# Reading an Acetyltransferase Surface, One Change at a Time

An aspartate, a cysteine and two prolines in a row form the most distinctive loop of this site: an acid beside a firm, greasy ledge. The target is a GNAT-family acetyltransferase from Phyllobacteriaceae, and the binder is a 68-residue miniprotein. Every structure and every binding effect here is computed; nothing has been measured.

Target sequence: MRLKKEFLVPSDFEVPQVRQLVQGNDAHAVRDLYDRAADFVAMETGSRPNNTTVAGFFADCPPGADIAKSQKLGLFLANQLVAIADLAFGYPEIDDAYIGLLLIDKGCRGMGLGHVFLRHLKGLAQTHDASRLLIAVLDENLRARAFWEREGFRLVKSIPDFKLGRKTHVVHRMALQL
Starting binder: MDDDDLTAEELEERLESAMRSFDLSSESRRRIRAAARREAEARRGTGGYKRLLRRLIRWLGLALSYVD

Modelled complex:
């Protein structure tokens, strides 16, 4: 019998805390996080993060989604915002949940925080009776593609020639059955 | 070709085309069109509605970033 011991995150005295973000209180912290993760914004749009980027995080919702169920979440480690996520419901289909963003502080990547945050998002999706959890990932974002595959997401469809800001991408929609 | 040059009607057609590209069901496309029409009636003649349509089109293919 083989006992596999996974690295537990967090393994120290710090416990990640997840809470809702409110624009009036948290916009500054979200802006700082986007600045520390500016590499993603450049990959996605070809641009640097700006005030429109931050306003979009708080205001945006997928088309036809249930706004009342929308979750704008922050992951905190020792009171520092280290990740943000955007969880929506009713998109692409009525019984789906959709992760519009899962963004990790560049300095905190490789610490298992994505898995921890995703576990929380899966729990919320199950609480809301979603049948699937979906994402989209840029073809060129190899690290994110590997992450989603590792977490059990499987390809649904690839979309060529999708324009985001100044860039054109192949986008992969992937799903996890819940 | 910049989306800023499109009329509201052209943006609505682009939204429909994008929804088909992502294989959204007829039910989902109907729901999204109804939502967009409600916003159009509330915002007719404003740049806000065109900005909403551009955001909806972007959202259909929004890609997540997680590095490692």
């Amino acid at each position: 019998m083989r006992l596999k011991k996974e690295f537990l995150v967090p393994s120290d005295f710090e416990v990640p805390q997840v809470r809702q973000l409110v624009q009036g209180n948290d916009a500054h912290a979200v802006r700082d996080l986007y600045d520390r993760a500016a590499d993603f914004v450049a990959m996605e749009t070809g641009s640097r993060p700006n005030n429109t980027t931050v306003a979009g995080f708080f205001a945006d919702c997928p088309p036809g989604a249930d706004i009342a169920k929308s979750q704008k979440l922050g992951l905190f480690l020792a009171n520092q915002l280290v990740a943000i996520a955007d969880l929506a419901f009713g998109y692409p289909e009525i019984d789906d949940a959709y992760i519009g963003l899962l963004l990790i502080d560049k300095g905190c990547r490789g610490m298992g925080l994505g898995h921890v945050f995703l576990r929380h998002l899966k729990g919320l999706a199950q609480t809301h009776d979603a049948s699937r959890l979906l994402i989209a990932v840029l073809d060129e974002n190899l690290r994110a593609r590997a992450f989603w595959e590792r977490e059990g997401f499987r390809l649904v469809k690839s979309i060529p020639d999708f324009k985001l800001g100044r860039k054109t991408h192949v986008v992969h929609r992937m799903a996890l059955q819940l | 070709m910049d989306d800023d040059d499109l009329t509201a009607e052209e943006l609505e057609e682009r939204l429909e085309s994008a929804m088909r590209s992502f294989d959204l069901s007829s039910e989902s496309r109907r729901r999204i069109r109804a939502a967009a029409r409600r916003e159009a009636e509330a915002r007719r003649g404003t740049g806000g509605y065109k900005r909403l349509l551009r955001r909806l089109i972007r959202w259909l293919g929004l890609a997540l970033s997680y590095v490692d």

The loop is D60, C61, P62 and P63 of the target. Nearby lie Y91, P92 and E93, a strand surface around I99 to I104, and the basic residues K157 and R173. Each candidate changes the baseline, the best design so far, and replaces it only if predicted to bind better.

## 1. L60V

L60, in the binder's helix 3, rests its side chain on target P63 and Y91, while its backbone hydrogen-bonds to Y91 and R173. Does shortening it to valine matter?

The change is predicted to be harmless, with binding about the same, and the baseline stays. V60 keeps both backbone bonds but loses the side-chain packing. Elsewhere, S21 meets I159 and A35 meets P63, which may offset the loss.

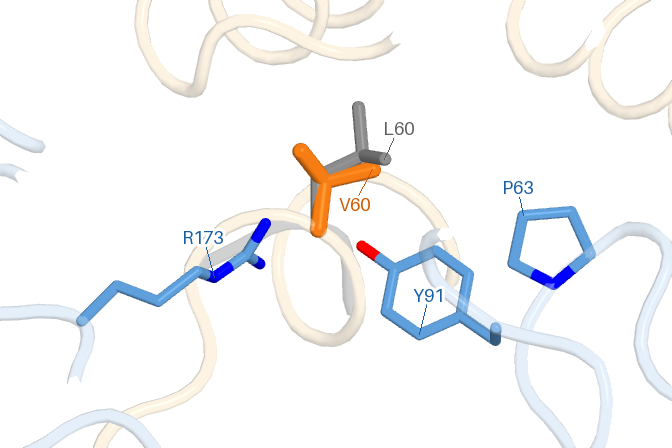
L60V beside target residues P63, Y91 and R173, with the old side chain gray, the new one orange and the target's residues blue. Each close-up shows one of several predicted models, with close polar atoms joined by dashes; the discussion ignores those that don't recur across predictions.

## 2. L24V

L24 sits in a binder loop, against target P92. What does a smaller valine do there?

Predicted binding is greatly improved, and this candidate becomes the baseline. V24 itself makes only light contact with P92 and E93, so its own contacts don't explain the gain. The binder shifts: S28 now meets E93, I32 reaches P92 and A35 touches P63, while F22 leaves I159, F162 and R173. The benefit may come from this resettling.

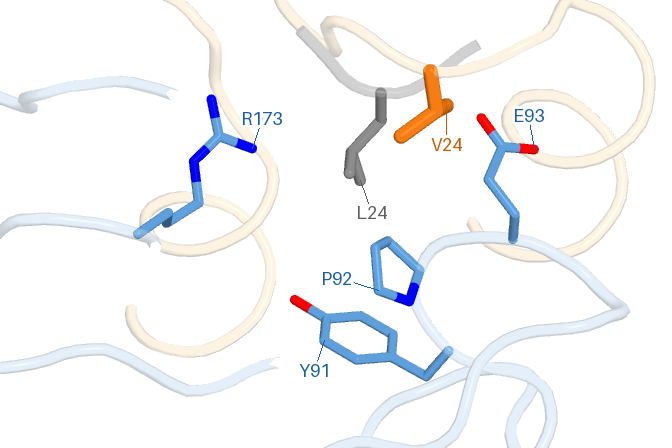
L24V near target residues Y91, P92, E93 and R173.

## 3. I32V, R58G, L60V and L62E

I32, in helix 2, packs against P63, Y91 and P92. In helix 3, R58 forms a salt bridge with D60 and lies along F162 and L164, and L60 lightly touches P63 and Y91. L62, in the loop beyond, covers F162 and bonds to R173 through its backbone. Can all four change together?

Predicted binding is sharply reduced, so the baseline holds. The model finds no reliable placement, leaving no new contacts to read. Glycine cannot replace R58's charge, a plausible part of the loss, but the four effects cannot be separated.

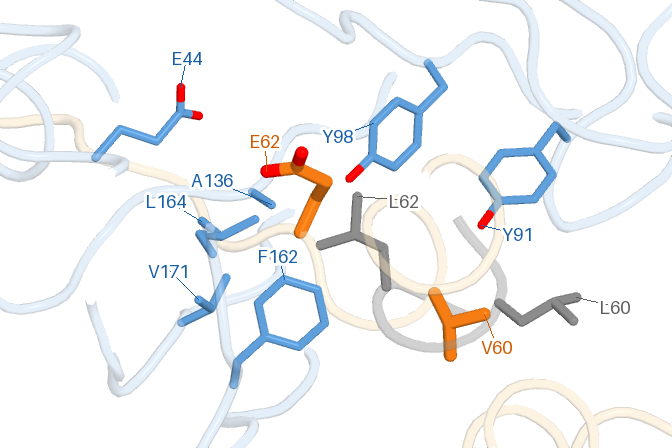
L62E and L60V laid onto the earlier design's pose, near target residues E44, Y91, Y98, A136, F162, L164 and V171.

## 4. W59R

W59, in helix 3, spreads over D60, P62, P63, Y91 and Y98, with hydrogen bonds to D60 and, through its backbone, to Y91. Would an arginine suit this acidic corner better?

The change is predicted to be harmful, and the baseline stays. R59 gains a salt bridge with D86 and still touches D60, but it sits near K72, another positive charge. The pose shifts: F22 regains I159, F162 and R173, while I32 loses P92, A35 loses P63 and R58 loses its salt bridge with D60. The new charge pairing probably doesn't repay the lost aromatic surface.

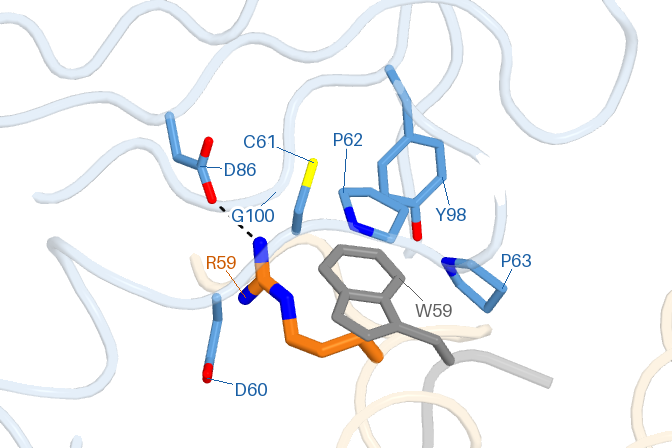
W59R near target residues D60, C61, P62, P63, D86, Y98 and G100.

## 5. R31L, G61N and Y66L

R31, in helix 2, uses its side chain to hydrogen-bond to the backbones of G64 and G90, and packs against I94. G61 lightly touches I159 and F162 from a loop, and Y66, in the tail, rests on P160. What if all three change?

Predicted binding falls steeply, and the baseline is kept. No dependable pose emerges. Leucine cannot make R31's hydrogen bonds, which may contribute, though no single change can be blamed.

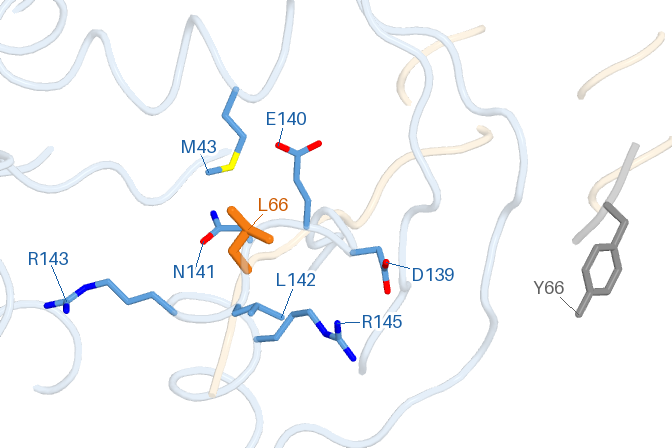
Y66L laid onto the earlier design's pose, near target residues M43, D139, E140, N141, L142, R143 and R145.

## 6. A35M, G61M, A63I and L64Q

A35, in helix 2, sits on P63. The other three lie in the loop after helix 3 and touch the target lightly: G61 at I159 and F162, A63 at Y91 and R173, L64 at I159. Is there room for more bulk, and for a polar glutamine?

This candidate is predicted to be very harmful, so the baseline remains. Again the model offers no trustworthy pose. Three of the new side chains are larger, so crowding is possible, but the contacts cannot confirm it.

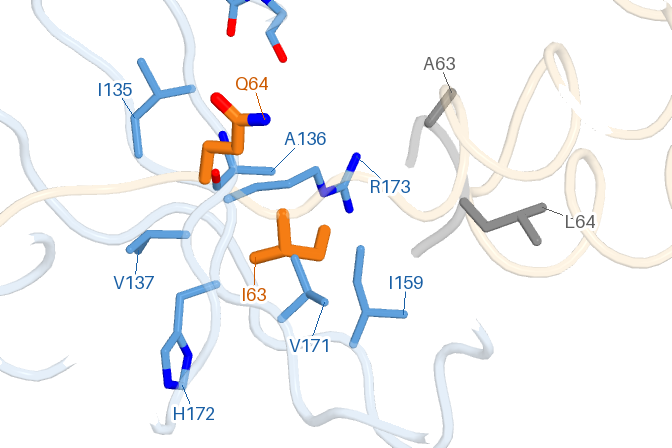
L64Q and A63I laid onto the earlier design's pose, near target residues I99, G100, I135, A136, V137, I159, V171, H172 and R173.

## 7. I32Y, W59L, L60V and Y66D

This set takes I32 off P63, Y91 and P92, W59 off its broad patch around D60 and the prolines, L60 off its light contacts with P63 and Y91, and Y66 off P160. Can leucine stand in for the tryptophan in such company?

Predicted binding is much reduced, and the baseline is unchanged. No confident placement is available. Leucine lacks both the ring and the hydrogen-bonding group of W59, a likely but unisolated cost.

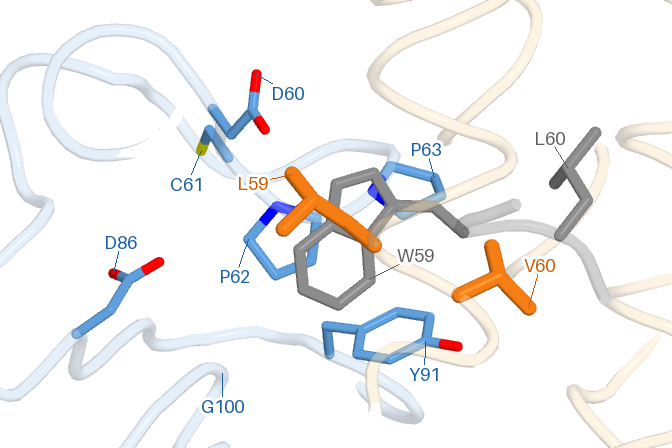
W59L and L60V near target residues D60, C61, P62, P63, D86, Y91 and G100.

## 8. I32F

Here I32 changes alone, from its place in helix 2 against P63, Y91 and P92. Does an aromatic ring fit among the prolines?

Alone, the change is predicted to be severely harmful, and the baseline stands. F32 meets P63, G64 and Y91 but loses P92. As the pose shifts, D23 meets K157 and L60's backbone bonds to R173, yet W59 loses its hydrogen bond to D60 and its packing on P63, and R58 leaves F162. The larger ring probably displaces its neighbors.

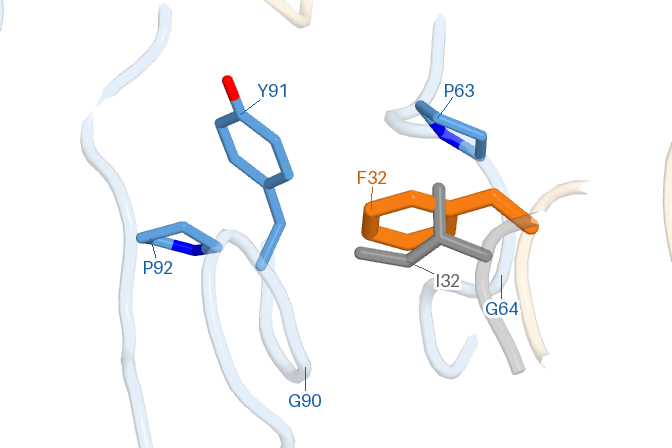
I32F near target residues P63, G64, G90, Y91 and P92.

## 9. R31L, R55L, W59F and A63Y

R31 bonds to the backbones of G64 and G90, R55 lightly touches D60 from helix 3, W59 covers the D60 loop, and A63 brushes Y91 and R173. Is a smaller ring at position 59 enough when the others change too?

Predicted binding drops heavily, and the baseline stays. The pose is unreliable. Phenylalanine keeps a ring but cannot hydrogen-bond to D60 through its side chain, one possible factor among four.

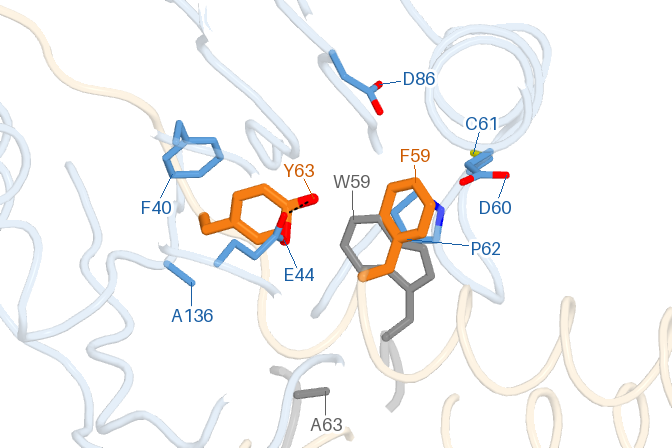
W59F and A63Y near target residues F40, E44, D60, C61, P62, D86 and A136.

## 10. D2S, S28A, A40V and S65A

D2, near the start of the chain, lightly touches G165. S28, in helix 2, hydrogen-bonds to E93 and packs against it; A40, further along, has no steady target contact. S65, in the tail, hydrogen-bonds to K157. What follows from giving up these polar groups?

Predicted binding is improved, and this candidate becomes the baseline. S2 lightly touches G165 and R166, A28 still meets E93, and V40 remains without steady contact. A65 now packs against I99, its backbone paired with A136. The pose shifts: F22 meets Y91 and V24 meets P92, though R58 loses D60 and F162, L62's backbone loses R173, and R14 nears the like-charged K163. Nonpolar alanine plausibly suits I99, but the credit is shared.

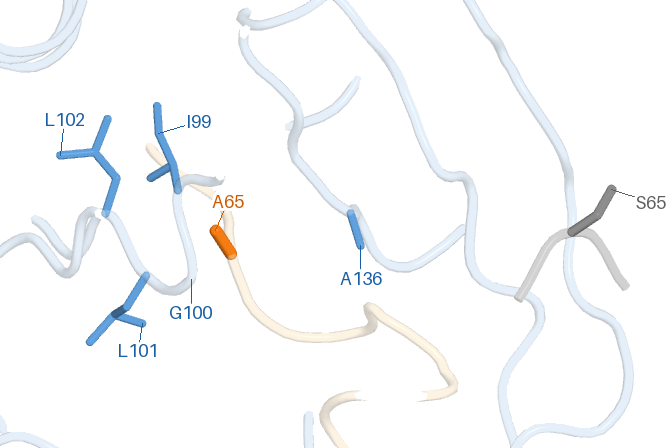
S65A, with the old binder laid onto the new pose, near target residues I99, G100, L101, L102 and A136.

## 11. V67H

V67, near the end of the tail, packs among L102, I104, F147 and W148. Can histidine take its place?

Predicted binding is essentially unchanged, so the baseline stays. H67 turns to F40, M43 and R109, with a backbone hydrogen bond to R109, while R55 loses its bond to the backbone of C61. One set of contacts seems to replace another.

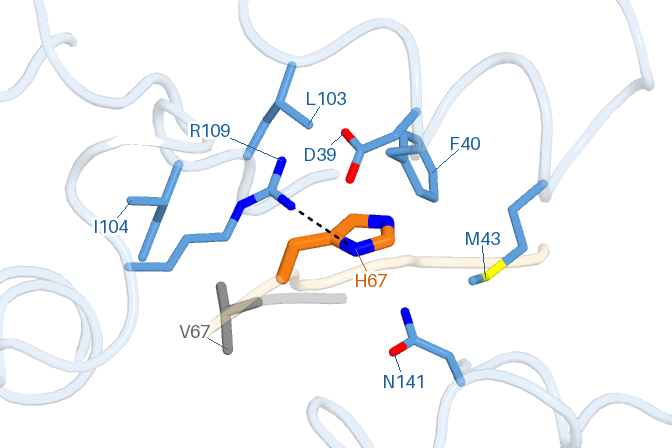
V67H near target residues D39, F40, M43, L103, I104, R109 and N141.

## 12. D3E

D3, near the start of the chain, pairs backbone to backbone with G165. Does a longer acid help?

The change is predicted to be neutral, and the baseline is retained. E3 keeps that pairing and adds a side-chain hydrogen bond to G165's backbone, but D23 loses its salt bridge with K157. The gain and loss may cancel.

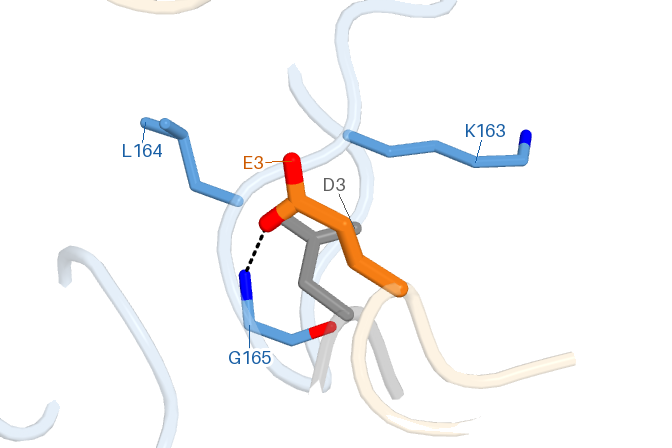
D3E near target residues K163, L164 and G165.

## 13. E39R, L60F and A65G

E39, in helix 2, lightly touches P63, and L60, in helix 3, lightly touches Y91. A65, in the tail, packs against I99 and pairs with A136 through its backbone. What does reversing the charge at 39 do, alongside a larger 60 and a smaller 65?

Predicted binding is improved, and this candidate becomes the baseline. R39 forms a salt bridge with D60, hydrogen-bonds to the backbones of C61 and P62, and packs against C61 and P63. F60 rests on P63, while G65 has only light contacts, including F40 and L102. W59 also bonds to C61's backbone, A36 meets P63 and A63 meets L138, though R55 loses C61. Opposite charges at 39 and D60 offer a plausible reason, but the three changes are not separated.

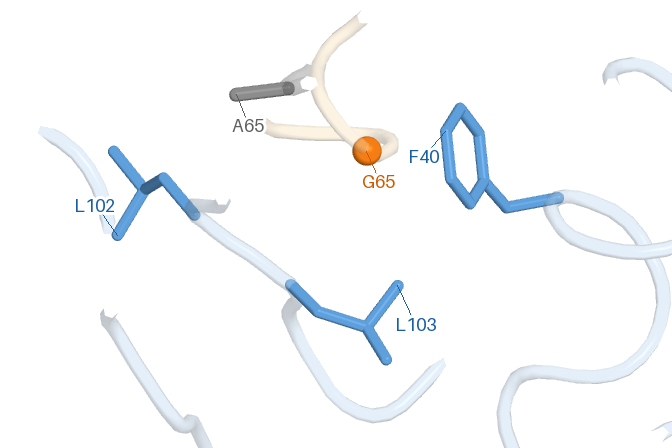
A65G, with the old binder laid onto the new pose, near target residues F40, L102 and L103.

## 14. F60V, L64G and V67L

F60 rests on P63. In the tail, L64 fills a patch of I99, G100, L101, I135 and W148 and pairs with A136 through its backbone, while V67 packs against L102, I104, A144 and F147. How much of this can be trimmed or reshaped?

Predicted binding is reduced, and the baseline stays. V60 only grazes Y91, and neither G64 nor L67 holds steady contact. D23 also loses K157, and A36 loses P63. Glycine has no side chain to fill L64's greasy patch, a likely contributor.

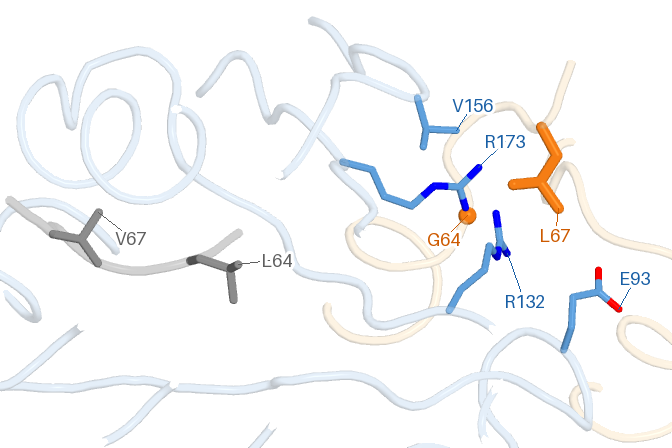
L64G and V67L, with the old binder laid onto the new pose, near target residues E93, R132, V156 and R173.

## 15. S2D, R55V and G61L

S2 touches R166. R55, in helix 3, bonds to the backbone of T52 and packs against D60. G61, in the loop, lightly meets A136, I159, F162 and V171. Do an acid near R166 and more grease elsewhere help?

The combination is predicted to be harmful, and the baseline stays. D2 does gain a salt bridge with R166, L61 packs against F162 and L164, and V55 still touches D60. R51 gains a salt bridge with D60, but R39 loses its own, W59 loses its hydrogen bond there, and L62 leaves Y98. Weaker polar contact around D60 may outweigh the gains.

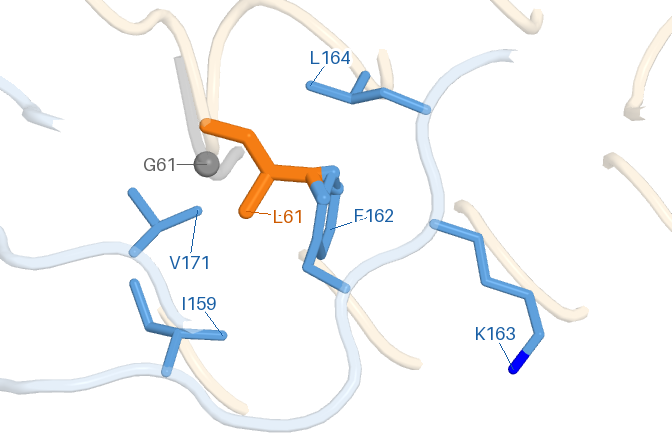
G61L near target residues I159, F162, K163, L164 and V171.

## The best design and what the site wants

The best design is the candidate from trial 13, predicted to bind far better than the start.

Final binder: MSDDDLTAEELEERLESAMRSFDVSSEARRRIRAAARRRVEARRGTGGYKRLLRRLIRWFGLALGYVD

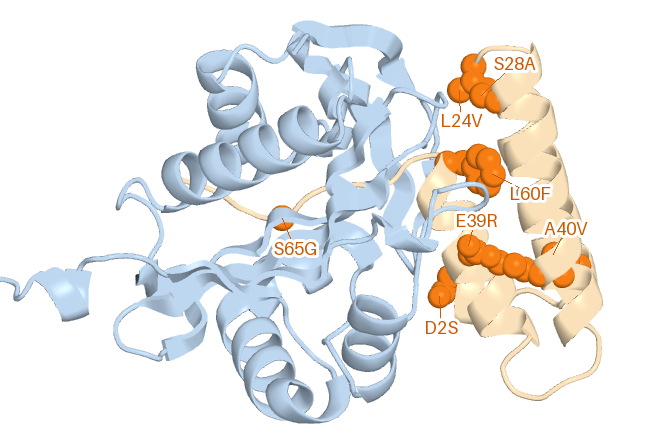
The whole final complex, with the target pale blue, the binder pale orange and the side chains that differ from the start shown as orange spheres.

The predictions favor a binder built around the D60 to P63 loop. Position 59 wants tryptophan: arginine alone is harmful, and leucine and phenylalanine appear only in failing groups. Position 32 wants isoleucine, since phenylalanine alone is very harmful. Arginine at 39 looks well matched to D60, though its gain is shared. Arginine at 31 is also worth keeping, as both groups that replace it with leucine fail.

Position 24 favors valine over leucine, the clearest single gain. In the tail, 64 seems to need a greasy side chain, while 65 does well small, as alanine and then glycine, within mixed groups. Some positions are forgiving: valine for leucine at 60, histidine for valine at 67 and glutamate for aspartate at 3 change little when tried alone.

What to avoid is bulk at 32, loss of the tryptophan at 59 and, more tentatively, any replacement of glycine at 61, where asparagine, methionine and leucine all appear in losing groups. A new salt bridge is no guarantee either: those gained at D86 and R166 come with weaker predicted binding overall.